The target is an isochorismatase family cysteine hydrolase from Allobaculum, possibly a single domain of the protein.

Target sequence: MSDCLVIIDVQKGFLSPATEDVPSNLKTLLSRRHFDHFVATQFINTPDSPYVSRMGWTGLMENTPSTQVDPFVAQVSERIIQKKIYSCFTDEFREFLAQNSIDRLYFVGIDTDCCVLKSCTDAFESDIPFEVLLNYCASNGGSRGHEAAITVMKRTIGASQMNTAF

Starting minibinder: GSEELKRQIAERKRERDALLAQWRKVRAAYLKTLYLNEEAGGSPEYDRIAKKLFAELGVFNVKIAEKYKQIKELREELNS

Backbone model:
Amino acid sequence: MSDCLVIIDVQKGFLSPATEDVPSNLKTLLSRRHFDHFVATQFINTPDSPYVSRMGWTGLMENTPSTQVDPFVAQVSERIIQKKIYSCFTDEFREFLAQNSIDRLYFVGIDTDCCVLKSCTDAFESDIPFEVLLNYCASNGGSRGHEAAITVMKRTIGASQMNTAF
Amino acid sequence: GSEELKRQIAERKRERDALLAQWRKVRAAYLKTLYLNEEAGGSPEYDRIAKKLFAELGVFNVKIAEKYKQIKELREELNS
Repeated sequence: MSDCLVIIDVQKGFLSPATEDVPSNLKTLLSRRHFDHFVATQFINTPDSPYVSRMGWTGLMENTPSTQVDPFVAQVSERIIQKKIYSCFTDEFREFLAQNSIDRLYFVGIDTDCCVLKSCTDAFESDIPFEVLLNYCASNGGSRGHEAAITVMKRTIGASQMNTAF
Repeated sequence: GSEELKRQIAERKRERDALLAQWRKVRAAYLKTLYLNEEAGGSPEYDRIAKKLFAELGVFNVKIAEKYKQIKELREELNS
């Protein structure tokens, strides 16, 4: 039985003034806290995606440097799981959890109000013990997007899964 | 045949898992060195060690990625 740090979408195209501190904050976290497993997710957009067709958003397009996972995160993660959806809960991720007998998750990464929110909500509905480490999450919607995510999380996953102590 | 491909997949998985075990030890040392460097308020010696360990992680990651690729290719061949 073991735990896993799930590092959501810390990628070149998601790093901006609002989120640029996430990689250095993760260095601090990982130097001070032990986790049995580290997994990173990598969001990949495509020309036919709903992000393009419905939202007109072309960021993180496949086959561009913008999709590159942060070098520190990539180097310390034992697996990088590509996804085309907000949630980290792809079949590949579920197989990884089962193969490694992982029974507790810790979520960090980008964006608090999008991929992180969806991933922790899926963990909640999958009845998997987890915590969101909010000091290691950030949003390209700025503090407003981040605080909105906190408000929603209190209702959807509960305060006891929301860690602000680290 | 099919049975030979299954044996090859099992062997590549064992090789990958052995590499991951070594990689985890290097990662633990790397992360501890980052901690010691911060505790020291920045140390040229710990910084140098961290850079060496980070490079070692890269070498293992390349080898591990190659094993994942070999397993994927063998699985595709098995299912073709």

All structures and effects described here are computed, and none has been confirmed by experiment.

The first mutant is R27F. In the binder's first helix, R27 lies against the target's F38 and V76 and hydrogen-bonds to the backbone of V76. The substitution is predicted to weaken binding greatly. No reliable complex emerges, so the cause is uncertain, but a broad, rigid ring may not fit the space that a flexible arginine occupies.

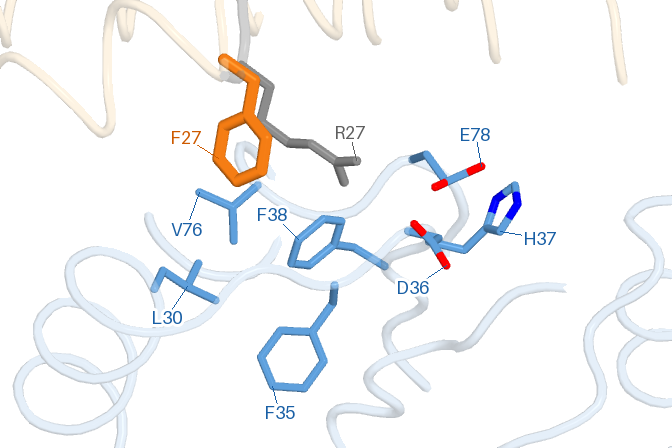
R27F beside the target's F38, V76 and E78, with the old side chain gray, the new one orange and target residues blue. In every panel, a dashed line is a polar contact in that particular model; the text goes by what most predictions agree on, which may be fewer bonds.

W23Q+R24L+Y30G+E38D alters the same helix. Binder W23 rests on the target's V76, S77 and E78, and Y30 on its F72 and V76, while binder R24 and E38 form salt bridges with target E78 and R32, respectively. This mutant is predicted to bind far worse, and its placement is uncertain. Losing aromatic surface and a charge pair together is probably costly, though no single substitution can be blamed.

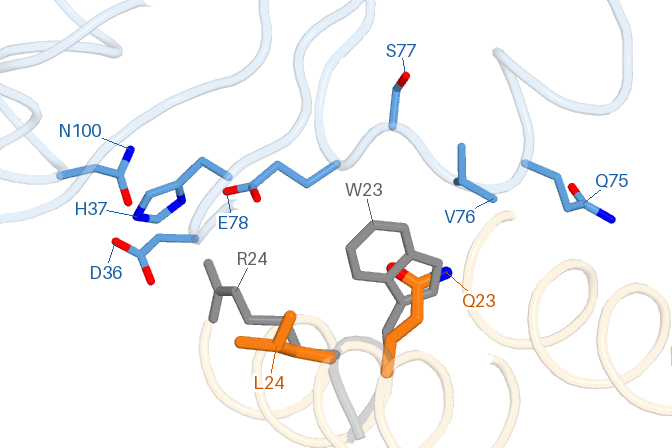
W23Q and R24L, overlaid on the earlier design's pose, near the target's V76, S77 and E78.

F54I lies in the binder's second helix, where F54 contacts the target's F72 and Q75 and makes a backbone hydrogen bond to Q75. The change is computed to be unfavorable, and the binder is no longer placed with confidence. Isoleucine is also hydrophobic, so what is missing may be the reach and flat face of the ring.

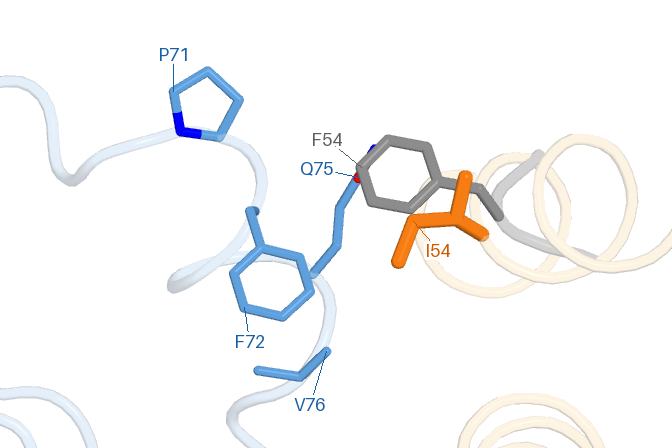
F54I with the target's P71, F72, Q75 and V76.

R27E reverses the charge of the binder residue that meets the target's F38 and V76. It is predicted to impair binding severely. There is no dependable structure to inspect, but a carboxylate would plausibly be repelled by the nearby target acids D36 and E78.

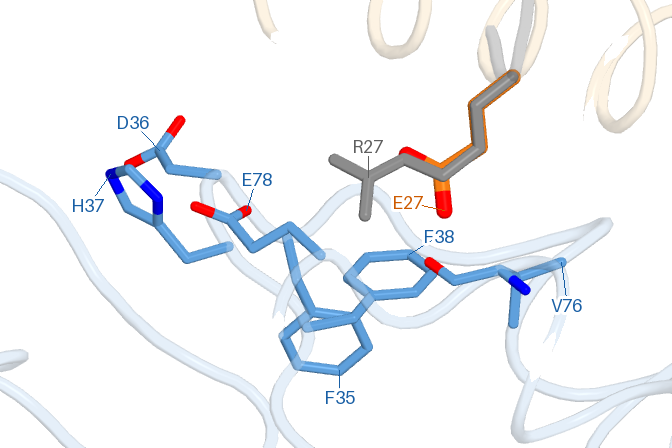
R27E, overlaid on the earlier design's pose, among the target's D36, F38, V76 and E78.

Y30L replaces the binder ring that covers F72 and V76 on a target helix. The mutant is predicted to bind worse. The leucine only grazes V76, and binder L34 now leans on F72. This hydrophobic patch seems to be served less well by leucines than by an aromatic ring.

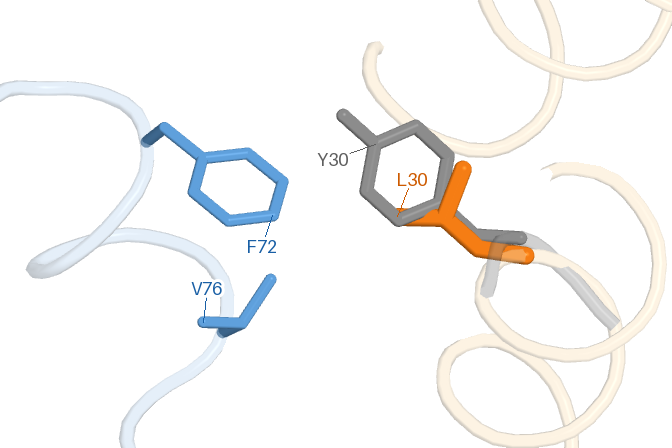
Y30L facing the target's F72 and V76.

R27K keeps the positive charge of the arginine that touches target F38 and bonds to the V76 backbone. The substitution is predicted to weaken binding. Lysine still lies against F38 and V76, but the hydrogen bond is gone, and binder L31 loses its contact with target F38. Charge alone evidently does not reproduce the fit, and the looser packing next door may contribute.

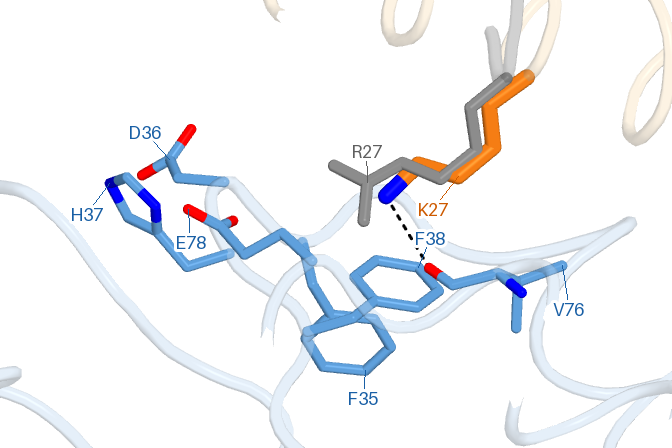
R27K near the target's D36, F38, V76 and E78.

F54M+L57M+N61D+Y68R remodels the binder's second helix. F54 meets the target's F72 and Q75, L57 brushes Q75 and V76, N61 hydrogen-bonds to the side chain and backbone of Q75, and Y68 rests on target R79. Together the substitutions are computed to be unfavorable. Both methionines touch target Q75, but M54 loses F72 and the backbone bond, and D61 makes no lasting contact. R68 bonds to the target's E78 backbone while bringing its charge close to R79. Binder R27 gains a salt bridge to target E78 and L31 reaches target F72, apparently too little to offset the lost bonds and possible repulsion.

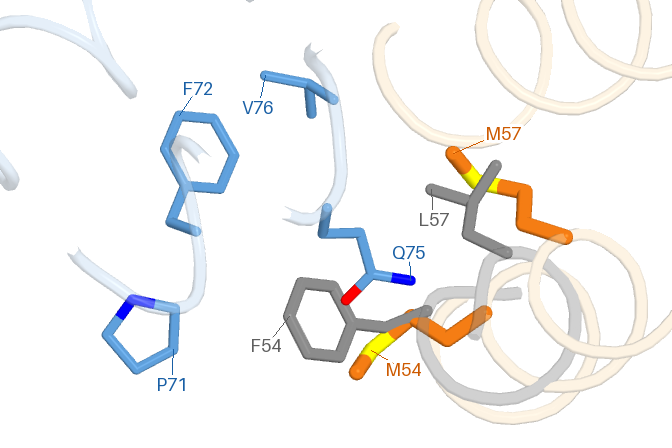
F54M and L57M beside the target's F72, Q75 and V76.

R24S+Y30W+F54T+G58S involves both binder helices. R24 pairs with target E78, Y30 and F54 flank target F72, and G58 just reaches target Q75. The predicted result is much worse binding, with no trustworthy docked arrangement. A lost salt bridge, a lost ring or crowding from the larger residues at 30 and 58 could each be responsible.

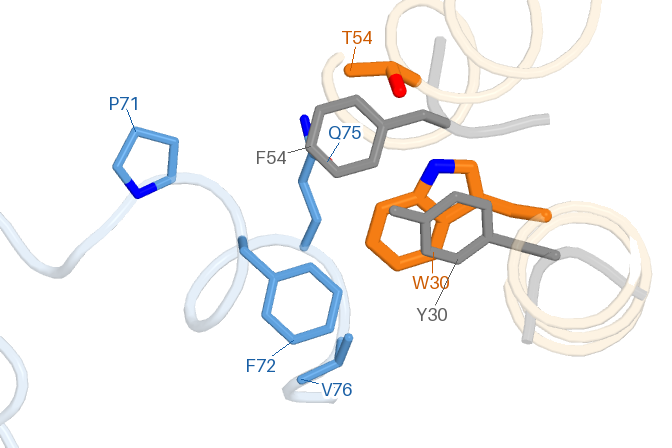
F54T and Y30W around the target's F72, Q75 and V76.

L57F enlarges a second-helix residue that only brushes the target's Q75 and V76. It is predicted to impair binding sharply, and the complex becomes ill-defined. A light contact need not mean spare room, and the ring may clash with the target or with the binder's own helices.

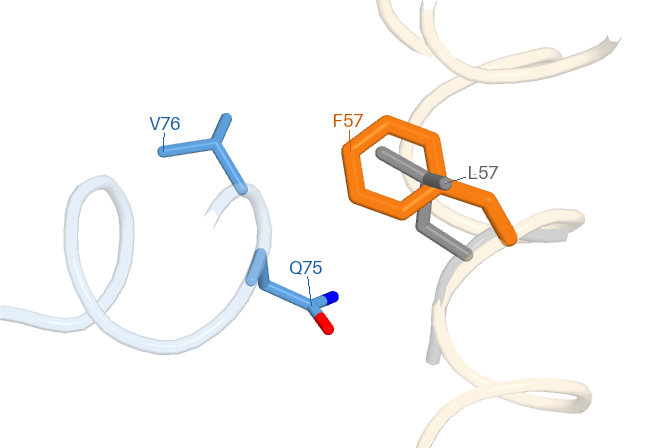
L57F next to the target's Q75 and V76.

R27V puts a short, branched side chain in place of the arginine that contacts target F38 and V76. Predicted binding is essentially unchanged, and the starting sequence remains the best design so far. Valine only skims the target's F38 and Q75, while binder L31 gains a contact with target F72. The arginine's hydrogen bond is therefore dispensable in this setting, perhaps because a small neutral residue lets neighboring packing compensate.

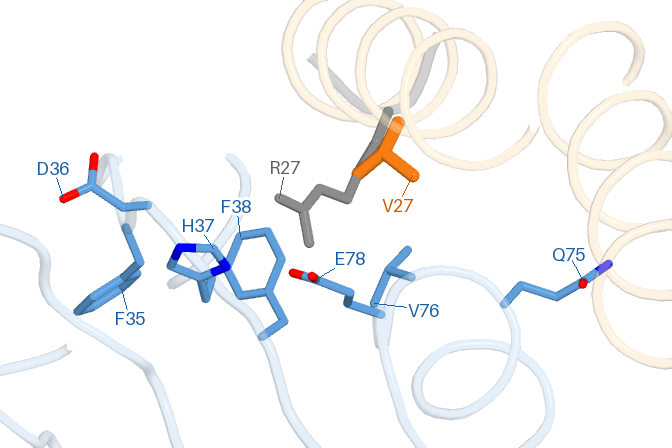
R27V with the target's F38, Q75 and V76.

L34S changes a first-helix leucine in light contact with the target's S31 and F72. The mutant is predicted to bind far worse and has no well-determined position. Such slight contacts do not explain the loss. Leucine may shield the edge of the hydrophobic patch or steady the helix in a way that serine cannot.

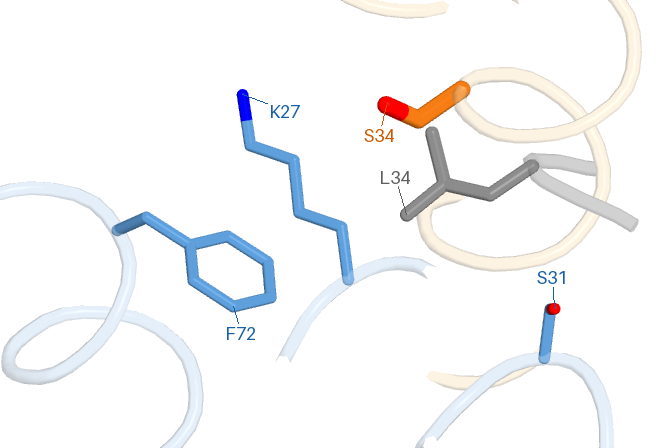
L34S near the target's K27, S31 and F72.

In R27E+L31P+E38R+F54Y, the binder residues replaced are R27, on target F38 and V76; L31, on target L30 and F38; E38, paired with target R32; and F54, on target F72 and Q75. The combination is computed to be highly unfavorable, leaving the binding mode unresolved. R27E had a large predicted cost alone, proline tends to break helices, and an arginine at 38 would face a like charge. Any effect of F54Y is hidden among these.

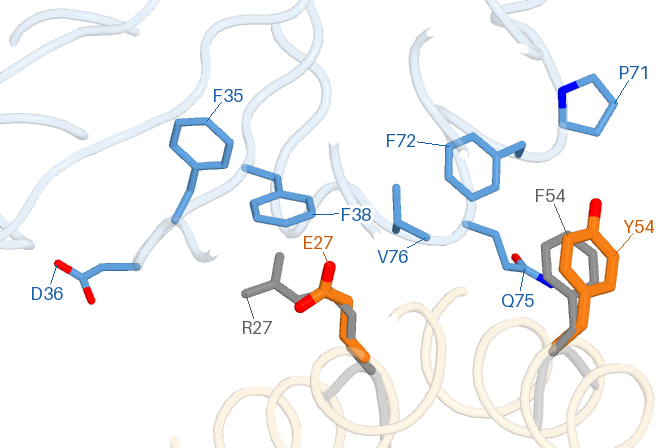
R27E and F54Y, overlaid on the earlier design's pose, with the target's D36, F38, F72, Q75 and V76.

L20F+R27M+E38K+Y68L replaces binder L20, which grazes target E78, along with R27 on target F38 and V76, E38 opposite target R32, and Y68 on target R79. These substitutions are predicted to weaken binding greatly, and no credible complex is obtained. Turning the salt bridge with R32 into a meeting of positive charges is one plausible cause, though it is not isolated.

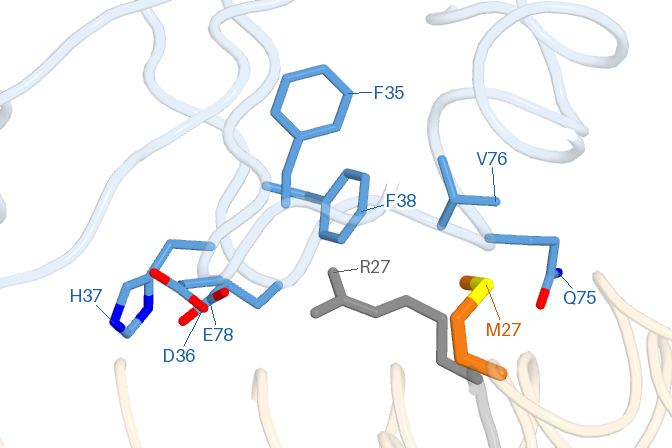
R27M among the target's D36, F38, V76 and E78.

W23F shrinks the binder ring that rests on the target's V76, S77 and E78, where a helix gives way to a loop. It is predicted to improve binding greatly, and the mutant becomes the best design so far. Phenylalanine keeps the same partners. Around it, binder L20 settles against target E78, R27 forms a salt bridge with E78, and N61 hydrogen-bonds to the backbone of target A74. The smaller ring probably lets both helices seat more snugly.

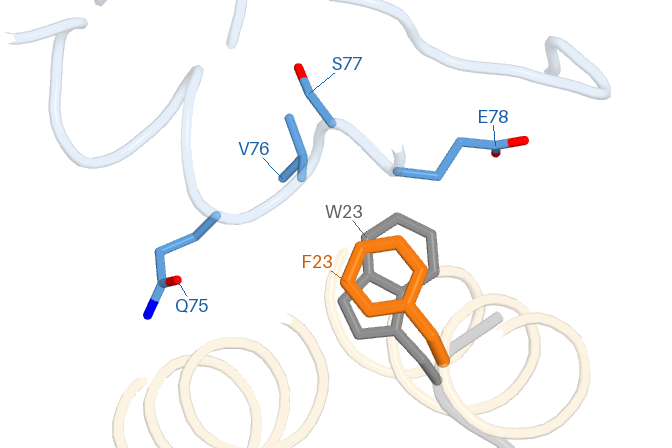
W23F against the target's V76, S77 and E78.

F23L+L34Q+I64V+R75D is built on the W23F design. There, binder F23 covers target V76, S77 and E78, L34 lightly touches target S31 and F72, I64 skims target E78, and R75 forms a salt bridge with target E95. The mutant is predicted to bind much worse and cannot be docked with confidence. Losing the ring, making position 34 polar again and setting an acid opposite E95 are all possible reasons.

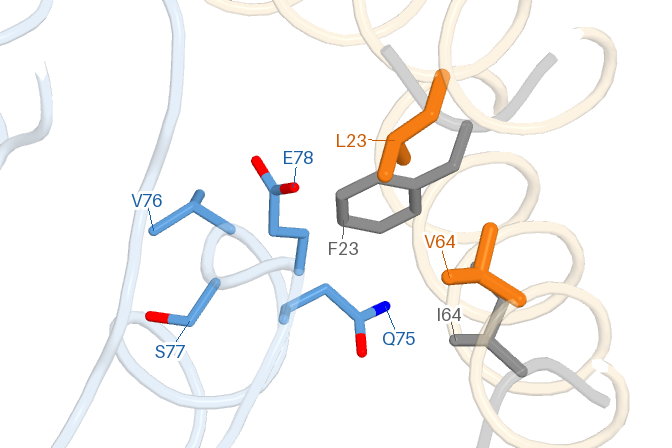
F23L and I64V near the target's V76, S77 and E78.

L20A+R24K+E38M+K72E also starts from W23F. Binder L20 and R24 both engage target E78, binder E38 pairs with target R32, and binder K72 has no persistent partner. The set is predicted to impair binding. A20 and E72 stay clear of the target, K24 hydrogen-bonds to target H37 instead of pairing with E78, and M38 merely grazes target K27 and S31. The lost salt bridges and leucine contact are the likely cost.

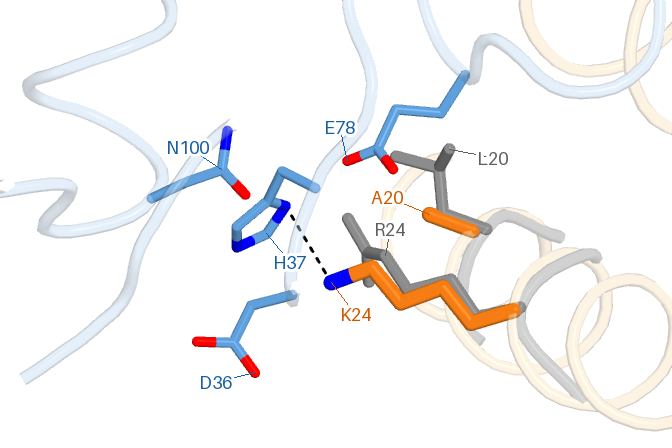
R24K and L20A with the target's D36, H37 and E78.

F23Y+R27K+Y35Q+E38D again alters the first helix. In the best design so far, F23 rests on target V76, S77 and E78, while R27 contacts target F38 and V76, bonds to the D36 and V76 backbones and pairs with E78. Binder Y35 lies on target S31, and E38 pairs with target R32. The mutant is computed to be strongly unfavorable, although much of the interface survives. Y23 hydrogen-bonds to the target backbone from Q75 to S77 and still touches E78, K27 loses only the D36 bond, D38 keeps the salt bridge, and Q35 skims S31. Binder L34 and G58 gain contacts with target S31 and Q75, respectively, while L20 leaves E78. These shifts do not readily explain so large a loss. The new bonds at 23 may not repay the burial of a hydroxyl group, and R27K was already predicted to be costly in the starting design.

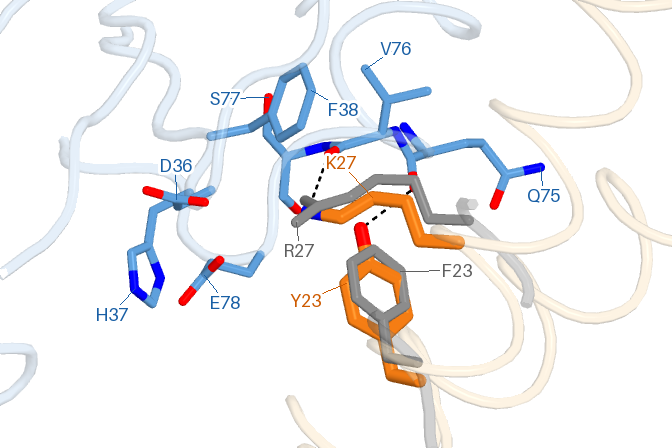
R27K and F23Y beside the target's D36, F38, V76, S77 and E78.

L31F+Y35L+F54Y+Y68E changes both helices of the W23F design. Binder L31 contacts target L30 and F38, Y35 lies on target S31, F54 meets target F72 and Q75, and Y68 rests on target R79. The mutant is predicted to bind better and becomes the best design so far. F31 spreads across the target's L30, S31, F38, F72 and V76. Y54 preserves the phenylalanine's contacts and backbone bond, and binder L57 closes against target Q75. L35 only brushes target S31 and R32, and E68 is barely within reach of R79. Binder L20 loses target E78, and Y30 gives up target F72 and V76. The ring at 31 appears to take over and extend the coverage that Y30 provided, though the gain cannot be assigned to one substitution.

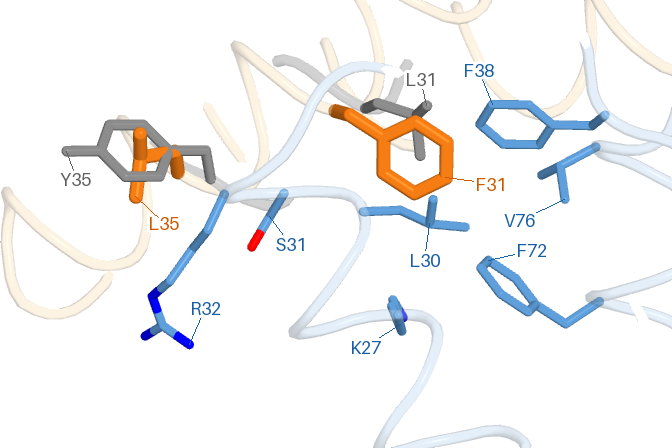
L31F and Y35L with the target's L30, S31, R32, F38, F72 and V76.

This mutant is the best design overall. It carries W23F+L31F+Y35L+F54Y+Y68E, has a confidently modelled interface, and is predicted to bind far better than the starting sequence.

Final sequence: GSEELKRQIAERKRERDALLAQFRKVRAAYFKTLLLNEEAGGSPEYDRIAKKLYAELGVFNVKIAEKEKQIKELREELNS

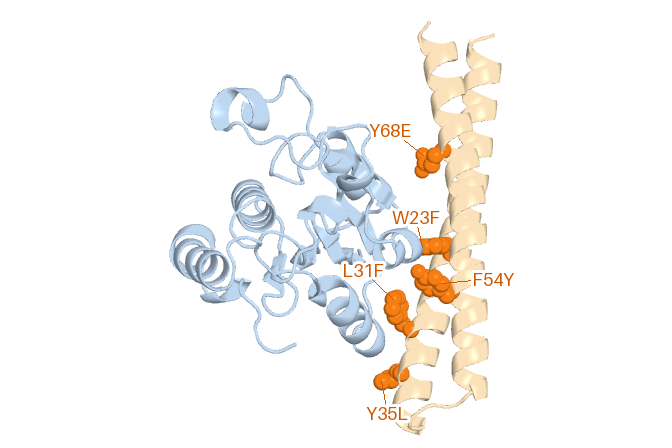
The final complex, with the target pale blue, the binder pale orange and side chains that differ from the start as orange spheres.

For this target, the predictions favor well-sized aromatic rings on the binder. Phenylalanine at 23, over the target's V76, S77 and E78, is the only improvement traced to a single substitution. The hydrophobic patch of target L30, F38, F72 and V76 is best covered by the design with phenylalanine at 31, and phenylalanine or tyrosine at 54 suits target F72 and Q75. Leucines at 34 and 57 are worth keeping even where their contacts look slight.

Around this core, the favored designs keep binder R24 and R27 facing target E78, binder E38 opposite target R32, and binder N61 bonded to the target's Q75 backbone, although valine at 27 is tolerated in the starting design. The predictions argue against phenylalanine, glutamate or lysine at 27, phenylalanine at 57, serine at 34, isoleucine at 54, and leucine at 30 when no other ring covers its patch. Proline within the first helix and a positive charge at 38 also look risky, though both were tried only alongside other substitutions.